Nanobody design against a PTS EIIA type-2 domain-containing protein

Target sequence: MKITDLLKPQSILLNASPTNKADAIYTLGDLMDKGGNLSDKAEYLEAVFAREESGSTGLGDGIATPHAKSAGVKEAGLAAMVVPNGVDFEALDGQPSRLFFMIAAPEGAAIM

Starting nanobody (VHH): EVQLVESGGGLVQAGGSLRLSCVASGIGASDPLYAWYRQPPGNERDWVATIFFVLPIYADSVKGRFTVSRDNAKNTLYLQMNSLEPEDTATYYCWDPMDGIWGQGTLVTVSS

Predicted complex (target, then binder):
């Protein structure tokens, strides 16, 4: 599996300006949905927010990887976003986050 | 849920190399997202590297010296550590953020 099979051009935004953590997650959710990976965007984002409550996915060094498994995901995928000016994502090292990769995965295999 | 077992830690002189392994088993062993963290003595856990699908990303402090890779056939995550420095001394943990599961850790000691 190649990265280009997972990260589609419509799921990439290179010059984004979200104003806060929630705005960043919503922006990434829209990018993921444009890639065709979601059957229910609201359900997926609810899972992402729930996951974020158990600990920030802001890794440090300006990088964040918001993610969730959800029944609202029909096909695993990626979205990517660059925020040149940074946004507070509550990263563990206290730095603003500038490079975002959102990862979506289904909870289980589809049954035929 | 996934179980994670790290191995390969030990004592090495500065400038040396070690390869750590993390074997994943159980439901979630094929999750698309895994990470390495480390906890220096008396300090909190720090992010080292993440691999999602086929794309690795690294903390600035280890770029160029550490390589993460994954053998999906064996459900094994690797961390190749080269040019080790005393500051790399830590317990190294494998992390499955999608299931919220940590391994038990493997100690790496780098002597000067």
């Amino acid at each position: 599996m190649k990265i280009t099979d997972l990260l589609k051009p419509q799921s990439i935004l290179l010059n984004a300006s979200p104003t806060n953590k929630a705005d960043a997650i919503y922006t990434l959710g829209d990018l993921m949905d444009k890639g065709g990976n979601l059957s229910d965007k609201a359900e997926y984002l609810e899972a992402v927010f729930a996951r974020e409550e158990s600990g920030s996915t802001g890794l440090g060094d300006g990088i964040a990887t918001p993610h969730a498994k959800s029944a609202g995901v029909k096909e695993a995928g990626l979205a990517a976003m660059v925020v040149p000016n940074g946004v507070d994502f509550e990263a563990l090292d206290g730095q603003p986050s500038r490079l975002f990769f959102m990862i979506a995965a289904p909870e289980g295999a589809a049954i035929m | 849920e996934v179980q994670l077992v790290e191995s390969g830690g030990g004592l090495v002189q500065a400038g040396g190399s070690l390869r750590l392994s993390c074997v994943a088993s159980g439901i979630g062993a094929s999750d698309p997202l895994y990470a390495w963290y480390r906890q220096p003595p008396g300090n909190e856990r720090d992010w080292v590297a993440t691999i999602f699908f086929v794309l690795p990303i690294y903390a600035d402090s280890v770029k160029g010296r550490f390589t993460v890779s994954r053998d999906n056939a064996k459900n094994t995550l690797y961390l190749q550590m080269n040019s080790l420095e005393p500051e790399d001394t830590a317990t190294y943990y494998c992390w499955d953020p999608m299931d919220g599961i940590w391994g038990q850790g493997t100690l790496v000691t780098v002597s000067s």

The site on this EIIA protein centered on a hydrophobic patch, formed by strand residues Leu78, Phe101 and Ile103 and helical residues Ile3 and Leu6, with His67 and Lys69 alongside. The binder's CDR2 covered the patch, while CDR1 and CDR3 met target His67, Lys69 and Ile103. Every structure and outcome here was computed, and none was measured. Numbering is sequential along each chain, and changes always refer to the binder.

Step 1. Leu33→Thr + Phe53→Leu. Leu33 had rested on target His67 and Ile103, and Phe53 on Leu6, Ala76, Gly77, Leu78 and Ile103. Judged against the starting design, the variant's predicted hold was far looser. It had no reliable pose, perhaps because both changes removed hydrophobic bulk.

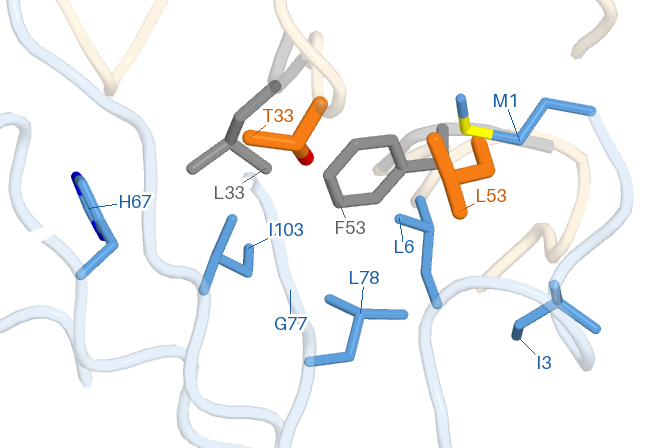
Leu33→Thr + Phe53→Leu, with old side chains in gray, new ones in orange and target residues, including Leu6, His67 and Ile103, in blue. Only one of the repeated predictions is pictured each time, with dashes for its possible hydrogen bonds; only those that persist from model to model count as bonds in the text.

Step 2. Met98→Phe. This CDR3 methionine had lain across target His67, Ala68, Lys69, Ile103 and Ala105. The computed binding outlook was strongly negative. The binder could not be placed with confidence, leaving no contacts to explain why.

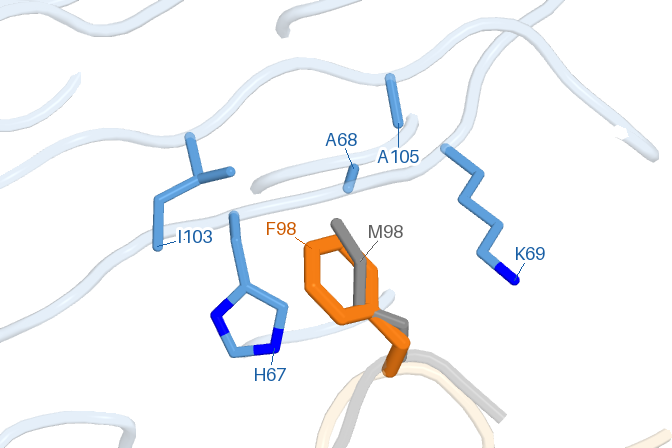
Met98→Phe beside target His67, Lys69 and Ile103.

Step 3. Tyr58→Asp + Ala59→Met. The old residues had grazed target Ile63 and Asp61, respectively. Predicted affinity declined steeply from the starting design. No dependable complex emerged; a new carboxylate near target Asp61 may have been repelled.

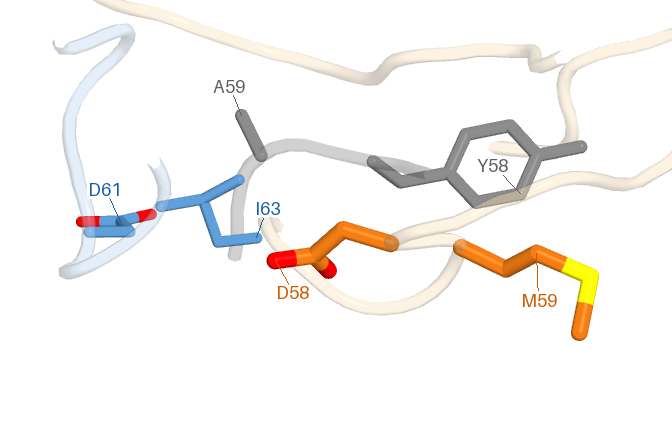
Tyr58→Asp + Ala59→Met near target Asp61 and Ile63.

Step 4. Met98→Phe + Gly100→Gln. Met98 had covered target His67 through Lys69, Ile103 and Ala105, while Gly100 had no lasting contact. The variant was predicted to be a much better binder and became the best design so far. Phe98 stayed on target His67 through Lys69, and Gln100 leaned on target Arg51 and hydrogen-bonded to Ser54. Binder Pro97 gained a backbone hydrogen bond to target His67. Since Phe98 alone had fared badly, Gln100 made the difference, probably by anchoring CDR3 to a polar helix.

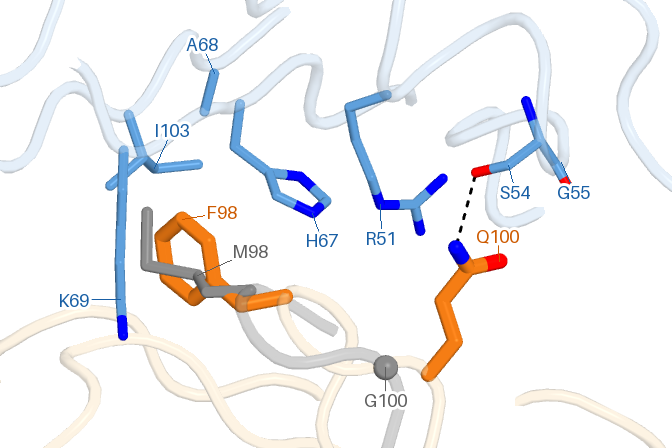
Met98→Phe + Gly100→Gln with target Arg51, Ser54 and His67.

Step 5. Phe52→Leu + Phe53→Leu + Phe98→Ile. The first two rings had covered the target's hydrophobic patch, and the third His67 through Lys69. Calculations indicated that the changes strongly disfavored complex formation relative to the step 4 design. Leu52 lost target Leu78, Leu53 kept only Leu6, and Ile98 lost Ala68. Position 53 gave up the most packing, though its share of the decline was not isolated.

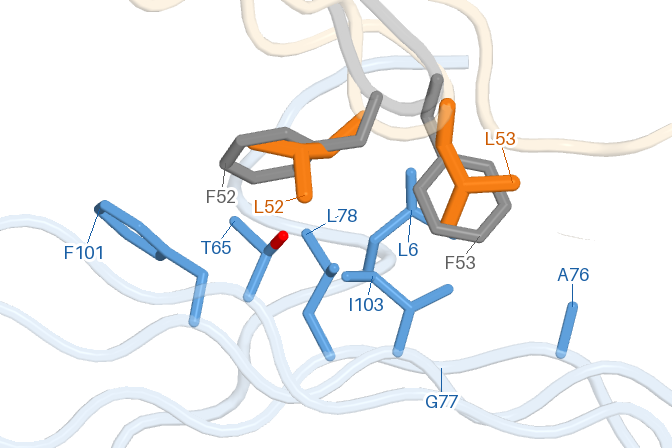
Phe52→Leu + Phe53→Leu over target Leu6, Leu78, Phe101 and Ile103.

Step 6. Ser30→Thr + Asp31→Ser. In CDR1, Ser30 had touched target Ala110, and Asp31 had formed a salt bridge with target Lys69. With both changes in place, the binder was expected to bind far worse than the best design so far. Thr30 kept its contact, but Ser31 merely brushed target Ile111. The lost charge pair was the likeliest cause.

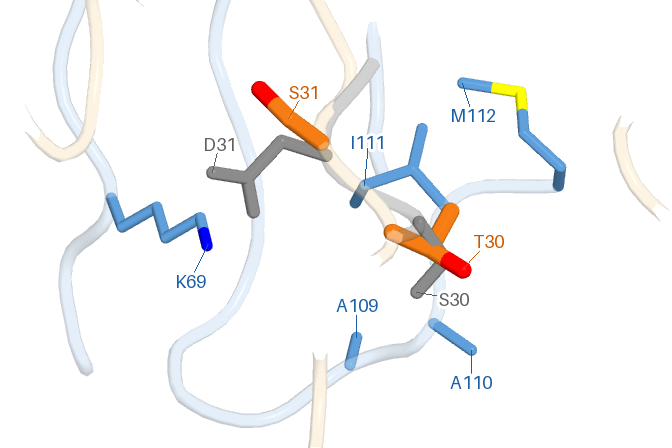
Ser30→Thr + Asp31→Ser near target Lys69, Ala110 and Ile111.

Step 7. Phe98→Val. The ring had rested on target His67, Ala68 and Lys69. Against the best design so far, the modelled hold was looser. Val98 kept His67 and Lys69 but no longer reached Ala68. Its β-branched shape may have suited this spot poorly.

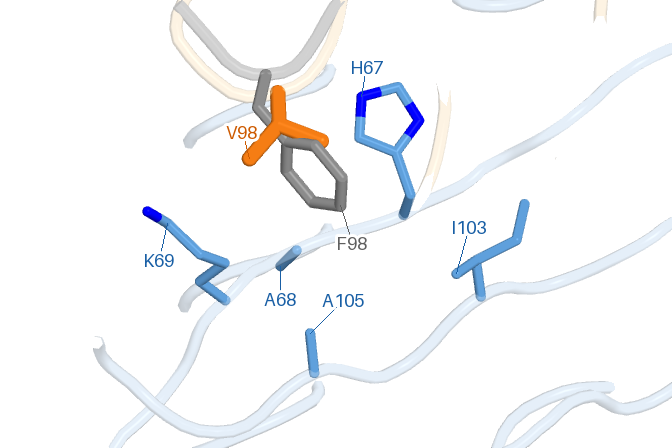
Phe98→Val beside target His67, Ala68 and Lys69.

Step 8. Leu55→Pro. This CDR2 leucine had bridged target Ile3 and Phe101. The predicted binding outlook was sharply negative. No trustworthy pose was found. Proline has less reach and no backbone NH, so it may have cost packing and distorted the loop.

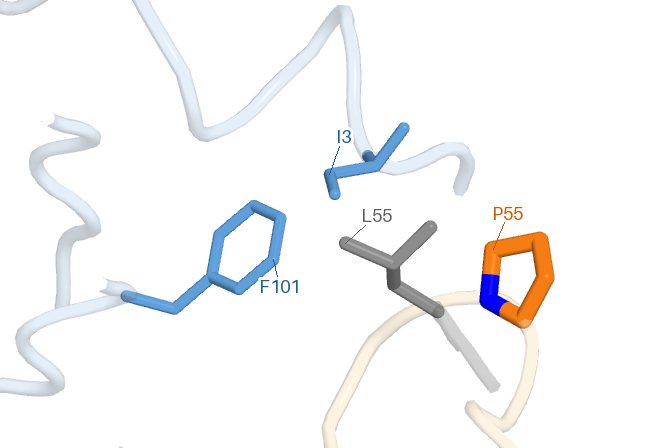
Leu55→Pro with target Ile3 and Phe101.

Step 9. Ser30→Gly + Phe52→Arg. Ser30 had met target Ala110, and Phe52 had sat on Leu78, Phe101 and Ile103. Computed affinity fell far below that of the best design so far. The binder's placement became uncertain, plausibly because burying a charge in this patch is costly, although the glycine may have contributed.

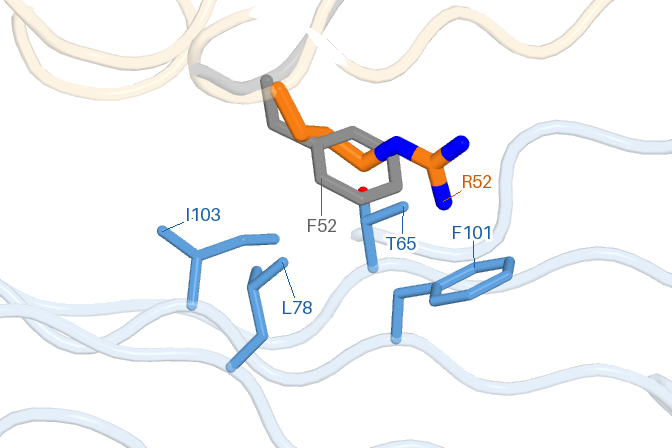
Phe52→Arg, overlaid on the earlier design's pose, with target Leu78, Phe101 and Ile103.

Step 10. Leu33→His. In the best design so far, Leu33 touched target His67. The variant was predicted to be a worse binder. His33 touched both His67 and Ile103 of the target, so the contacts did not explain the decline.

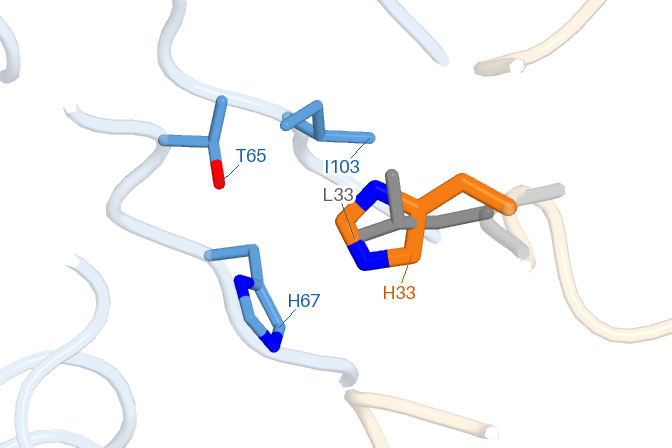
Leu33→His near target Thr65, His67 and Ile103.

Step 11. Phe52→Val. The ring had pressed on target Leu78, Phe101 and Ile103. Calculations indicated that the change favored complex formation, and it was carried forward. Val52 gave up Phe101, but binder Pro32 and Leu33 now reached target Ile103, and binder Phe53 reached target Gly77. A smaller nonpolar side chain probably let its neighbors settle closer.

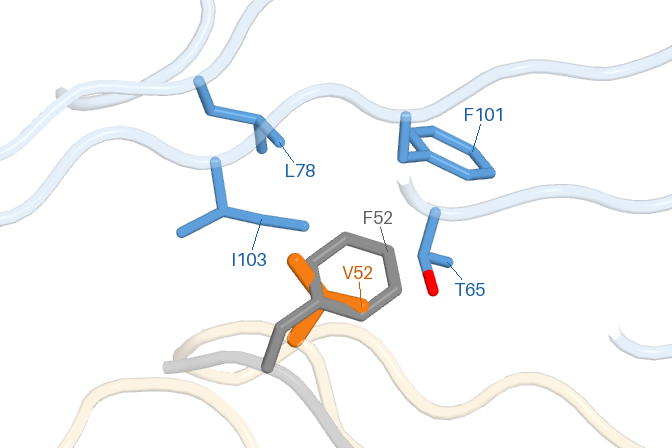
Phe52→Val over target Leu78, Phe101 and Ile103.

Step 12. Leu33→Tyr + Thr50→Met + Phe98→Ser. Leu33 had contacted target His67 and Ile103, Thr50 had skimmed Leu59, and Phe98 had covered His67 through Lys69 and Ala105. With these changes, the binder was expected to bind far worse than the step 11 design. It had no convincing pose. Crowding at 33 or 50 and lost packing at 98 were all possible causes.

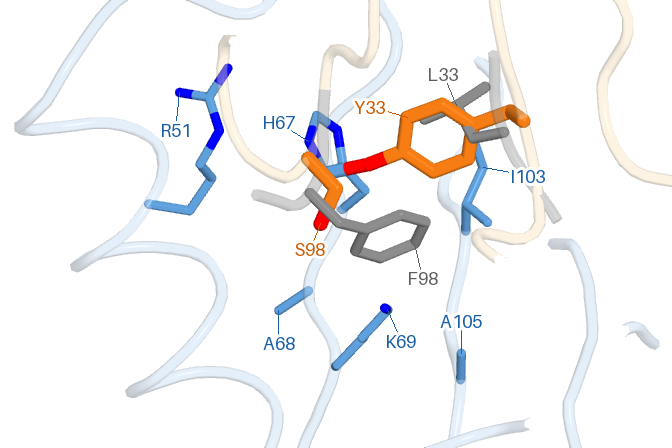
Leu33→Tyr + Phe98→Ser around target His67, Lys69 and Ile103.

Step 13. Asp31→Ser + Trp95→Ile. Asp31 had paired with target Lys69, and Trp95 had only just reached target Arg51. The predicted hold was looser than that of the best design so far. Neither new residue made a persistent contact. As in step 6, the missing salt bridge was the main suspect, though again it was not tested alone.

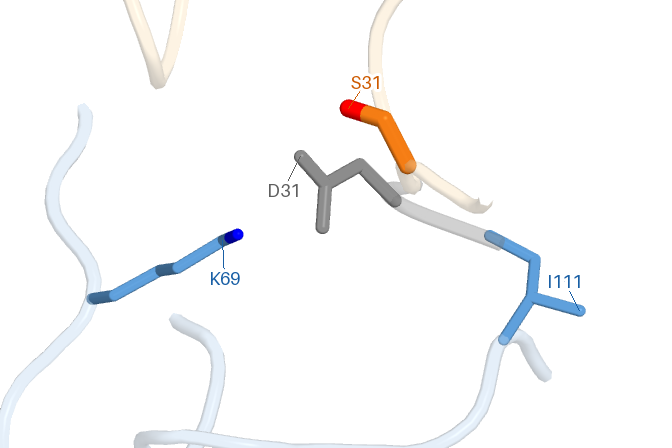
Asp31→Ser near target Lys69 and Ile111.

Step 14. Gly28→Leu + Phe53→Asn. Gly28 had grazed target Lys69, while Phe53 had nestled among Leu6, Ala76, Gly77, Leu78 and Ile103. The computed binding outlook was strongly negative. Leu28 found no steady partner, and Asn53 retained only target Leu6. A small polar amide was probably a poor substitute for the ring in this hydrophobic pocket.

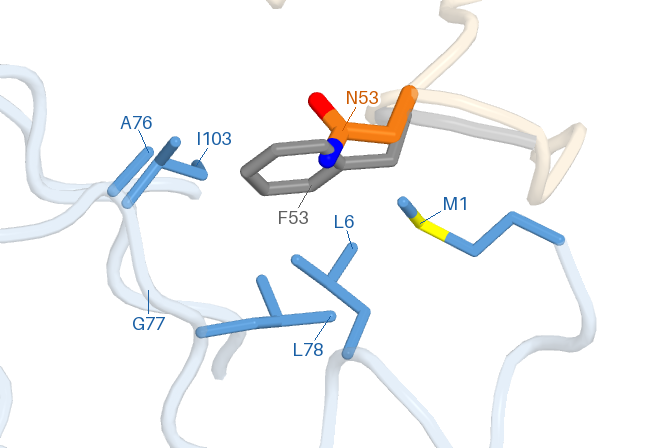
Phe53→Asn among target Leu6, Leu78 and Ile103.

Step 15. Leu55→Met. Leu55 had lain against target Ile3 and Phe101. Predicted affinity showed no real departure from the best design so far, and leucine was kept. Met55 held the same partners, suggesting that another flexible hydrophobic chain of similar size could serve.

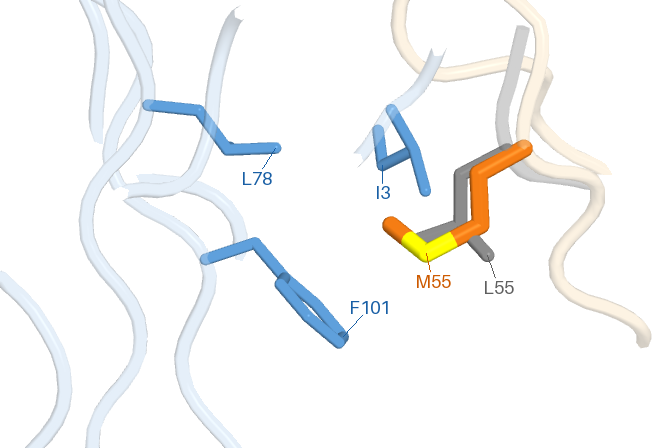
Leu55→Met with target Ile3, Leu78 and Phe101.

Step 16. Gly28→Glu + Ala59→His. The old residues had brushed target Lys69 and Asp61, respectively. The variant was modelled as a worse binder. Glu28 formed no salt bridge with Lys69. His59 rested on target Asp61, but binder Val54, Asp60 and Pro97 lost packing, perhaps because the added bulk shifted the interface.

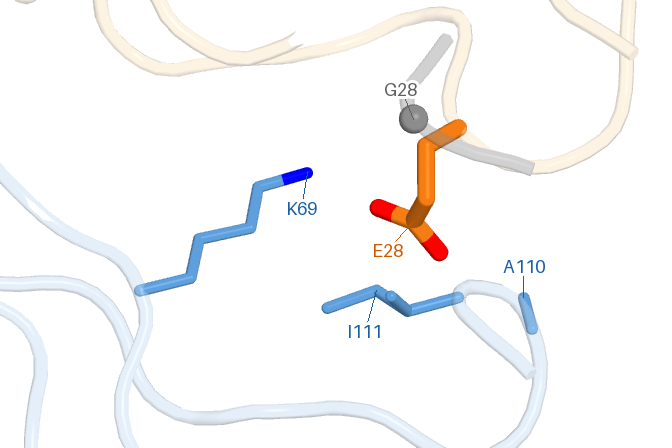
Gly28→Glu near target Lys69, Ala110 and Ile111.

Step 17. Phe98→Pro. Phe98 had covered target His67, Ala68, Lys69 and Ala105. Calculations indicated that the change was about neutral toward complex formation, and it was not adopted. Pro98 kept only His67 and Lys69, just as the less successful Val98 had. The contacts did not explain the difference; proline's rigidity may have offset the lost packing.

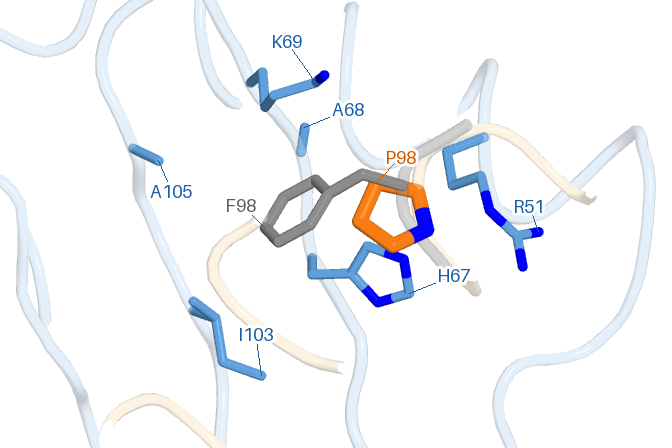
Phe98→Pro beside target His67, Ala68 and Lys69.

Step 18. Leu33→Glu + Val54→Asp + Ile57→Leu. Leu33 had touched target His67 and Ile103, Val54 had touched Ile3, and Ile57 had skimmed Leu59, Ile63, Thr65 and Phe101. With all three in place, the binder was predicted to bind better, and it became the best design so far. Glu33 hydrogen-bonded to target Thr65 while staying on Ile103. Asp54 lay against target Lys2 and Ile3 and hydrogen-bonded to the Ile3 backbone, and Leu57 settled on target Phe101. Polar bonds at the patch's rim and closer packing probably helped, but no single change could be credited.

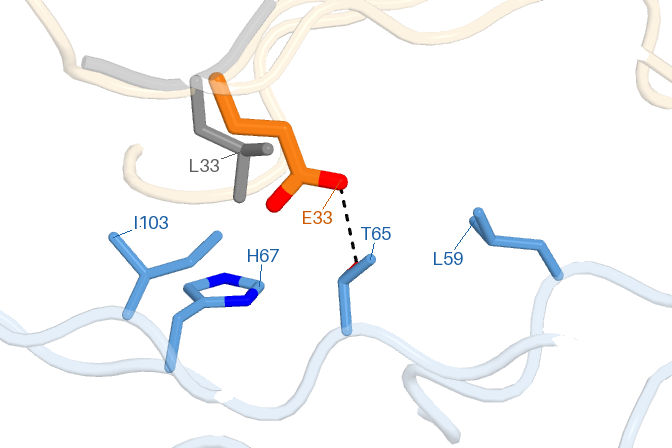
Leu33→Glu with target Thr65, His67 and Ile103.

Step 19. Asp54→Tyr. Asp54 had engaged target Lys2 and Ile3. Judged against the best design so far, the predicted hold was neither firmer nor looser, and aspartate stayed. Tyr54 hydrogen-bonded to the target backbone from Met1 to Ile3 and touched those residues and Leu6. The contacts did not explain why this wider footprint brought no gain.

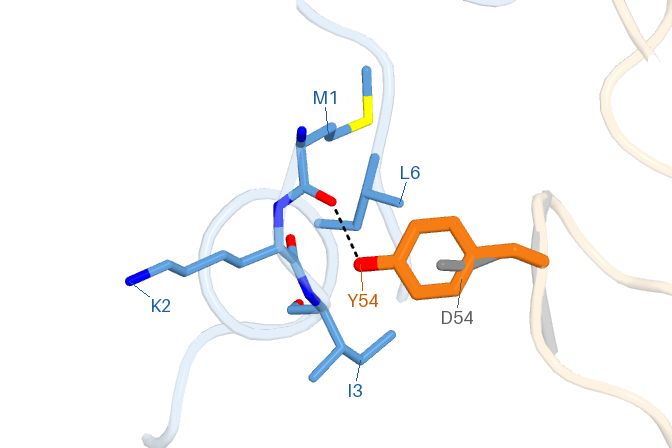
Asp54→Tyr beside target Met1, Lys2, Ile3 and Leu6.

The best design overall came from step 18 and was predicted to bind far better than the start. It carried Leu33→Glu + Phe52→Val + Val54→Asp + Ile57→Leu + Met98→Phe + Gly100→Gln.

Final sequence: EVQLVESGGGLVQAGGSLRLSCVASGIGASDPEYAWYRQPPGNERDWVATIVFDLPLYADSVKGRFTVSRDNAKNTLYLQMNSLEPEDTATYYCWDPFDQIWGQGTLVTVSS

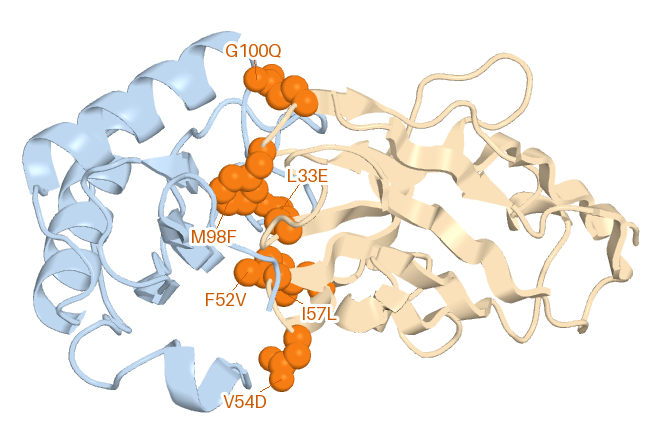
The final complex, with the target in pale blue, the binder in pale orange and side chains that differ from the start as orange spheres.

The predictions favored a binder that covered the target's hydrophobic patch with nonpolar CDR2 side chains: an aromatic ring at 53, a compact valine at 52, and leucine or methionine at 55. Around that core they favored polar anchors, most clearly Gln100 at target Arg51 and Ser54, and probably Asp31 at target Lys69. Binder Glu33, Asp54 and Leu57 were favored as a set, with tyrosine doing equally well at 54. At 98, facing target His67 and Lys69, phenylalanine or proline served when Gln100 was present. The predictions argued against Pro55, His33, Val98, and Phe98 without Gln100. On the weaker evidence of combined changes, they also argued against shrinking Phe53, placing a charge at 52 or removing the charge at 31.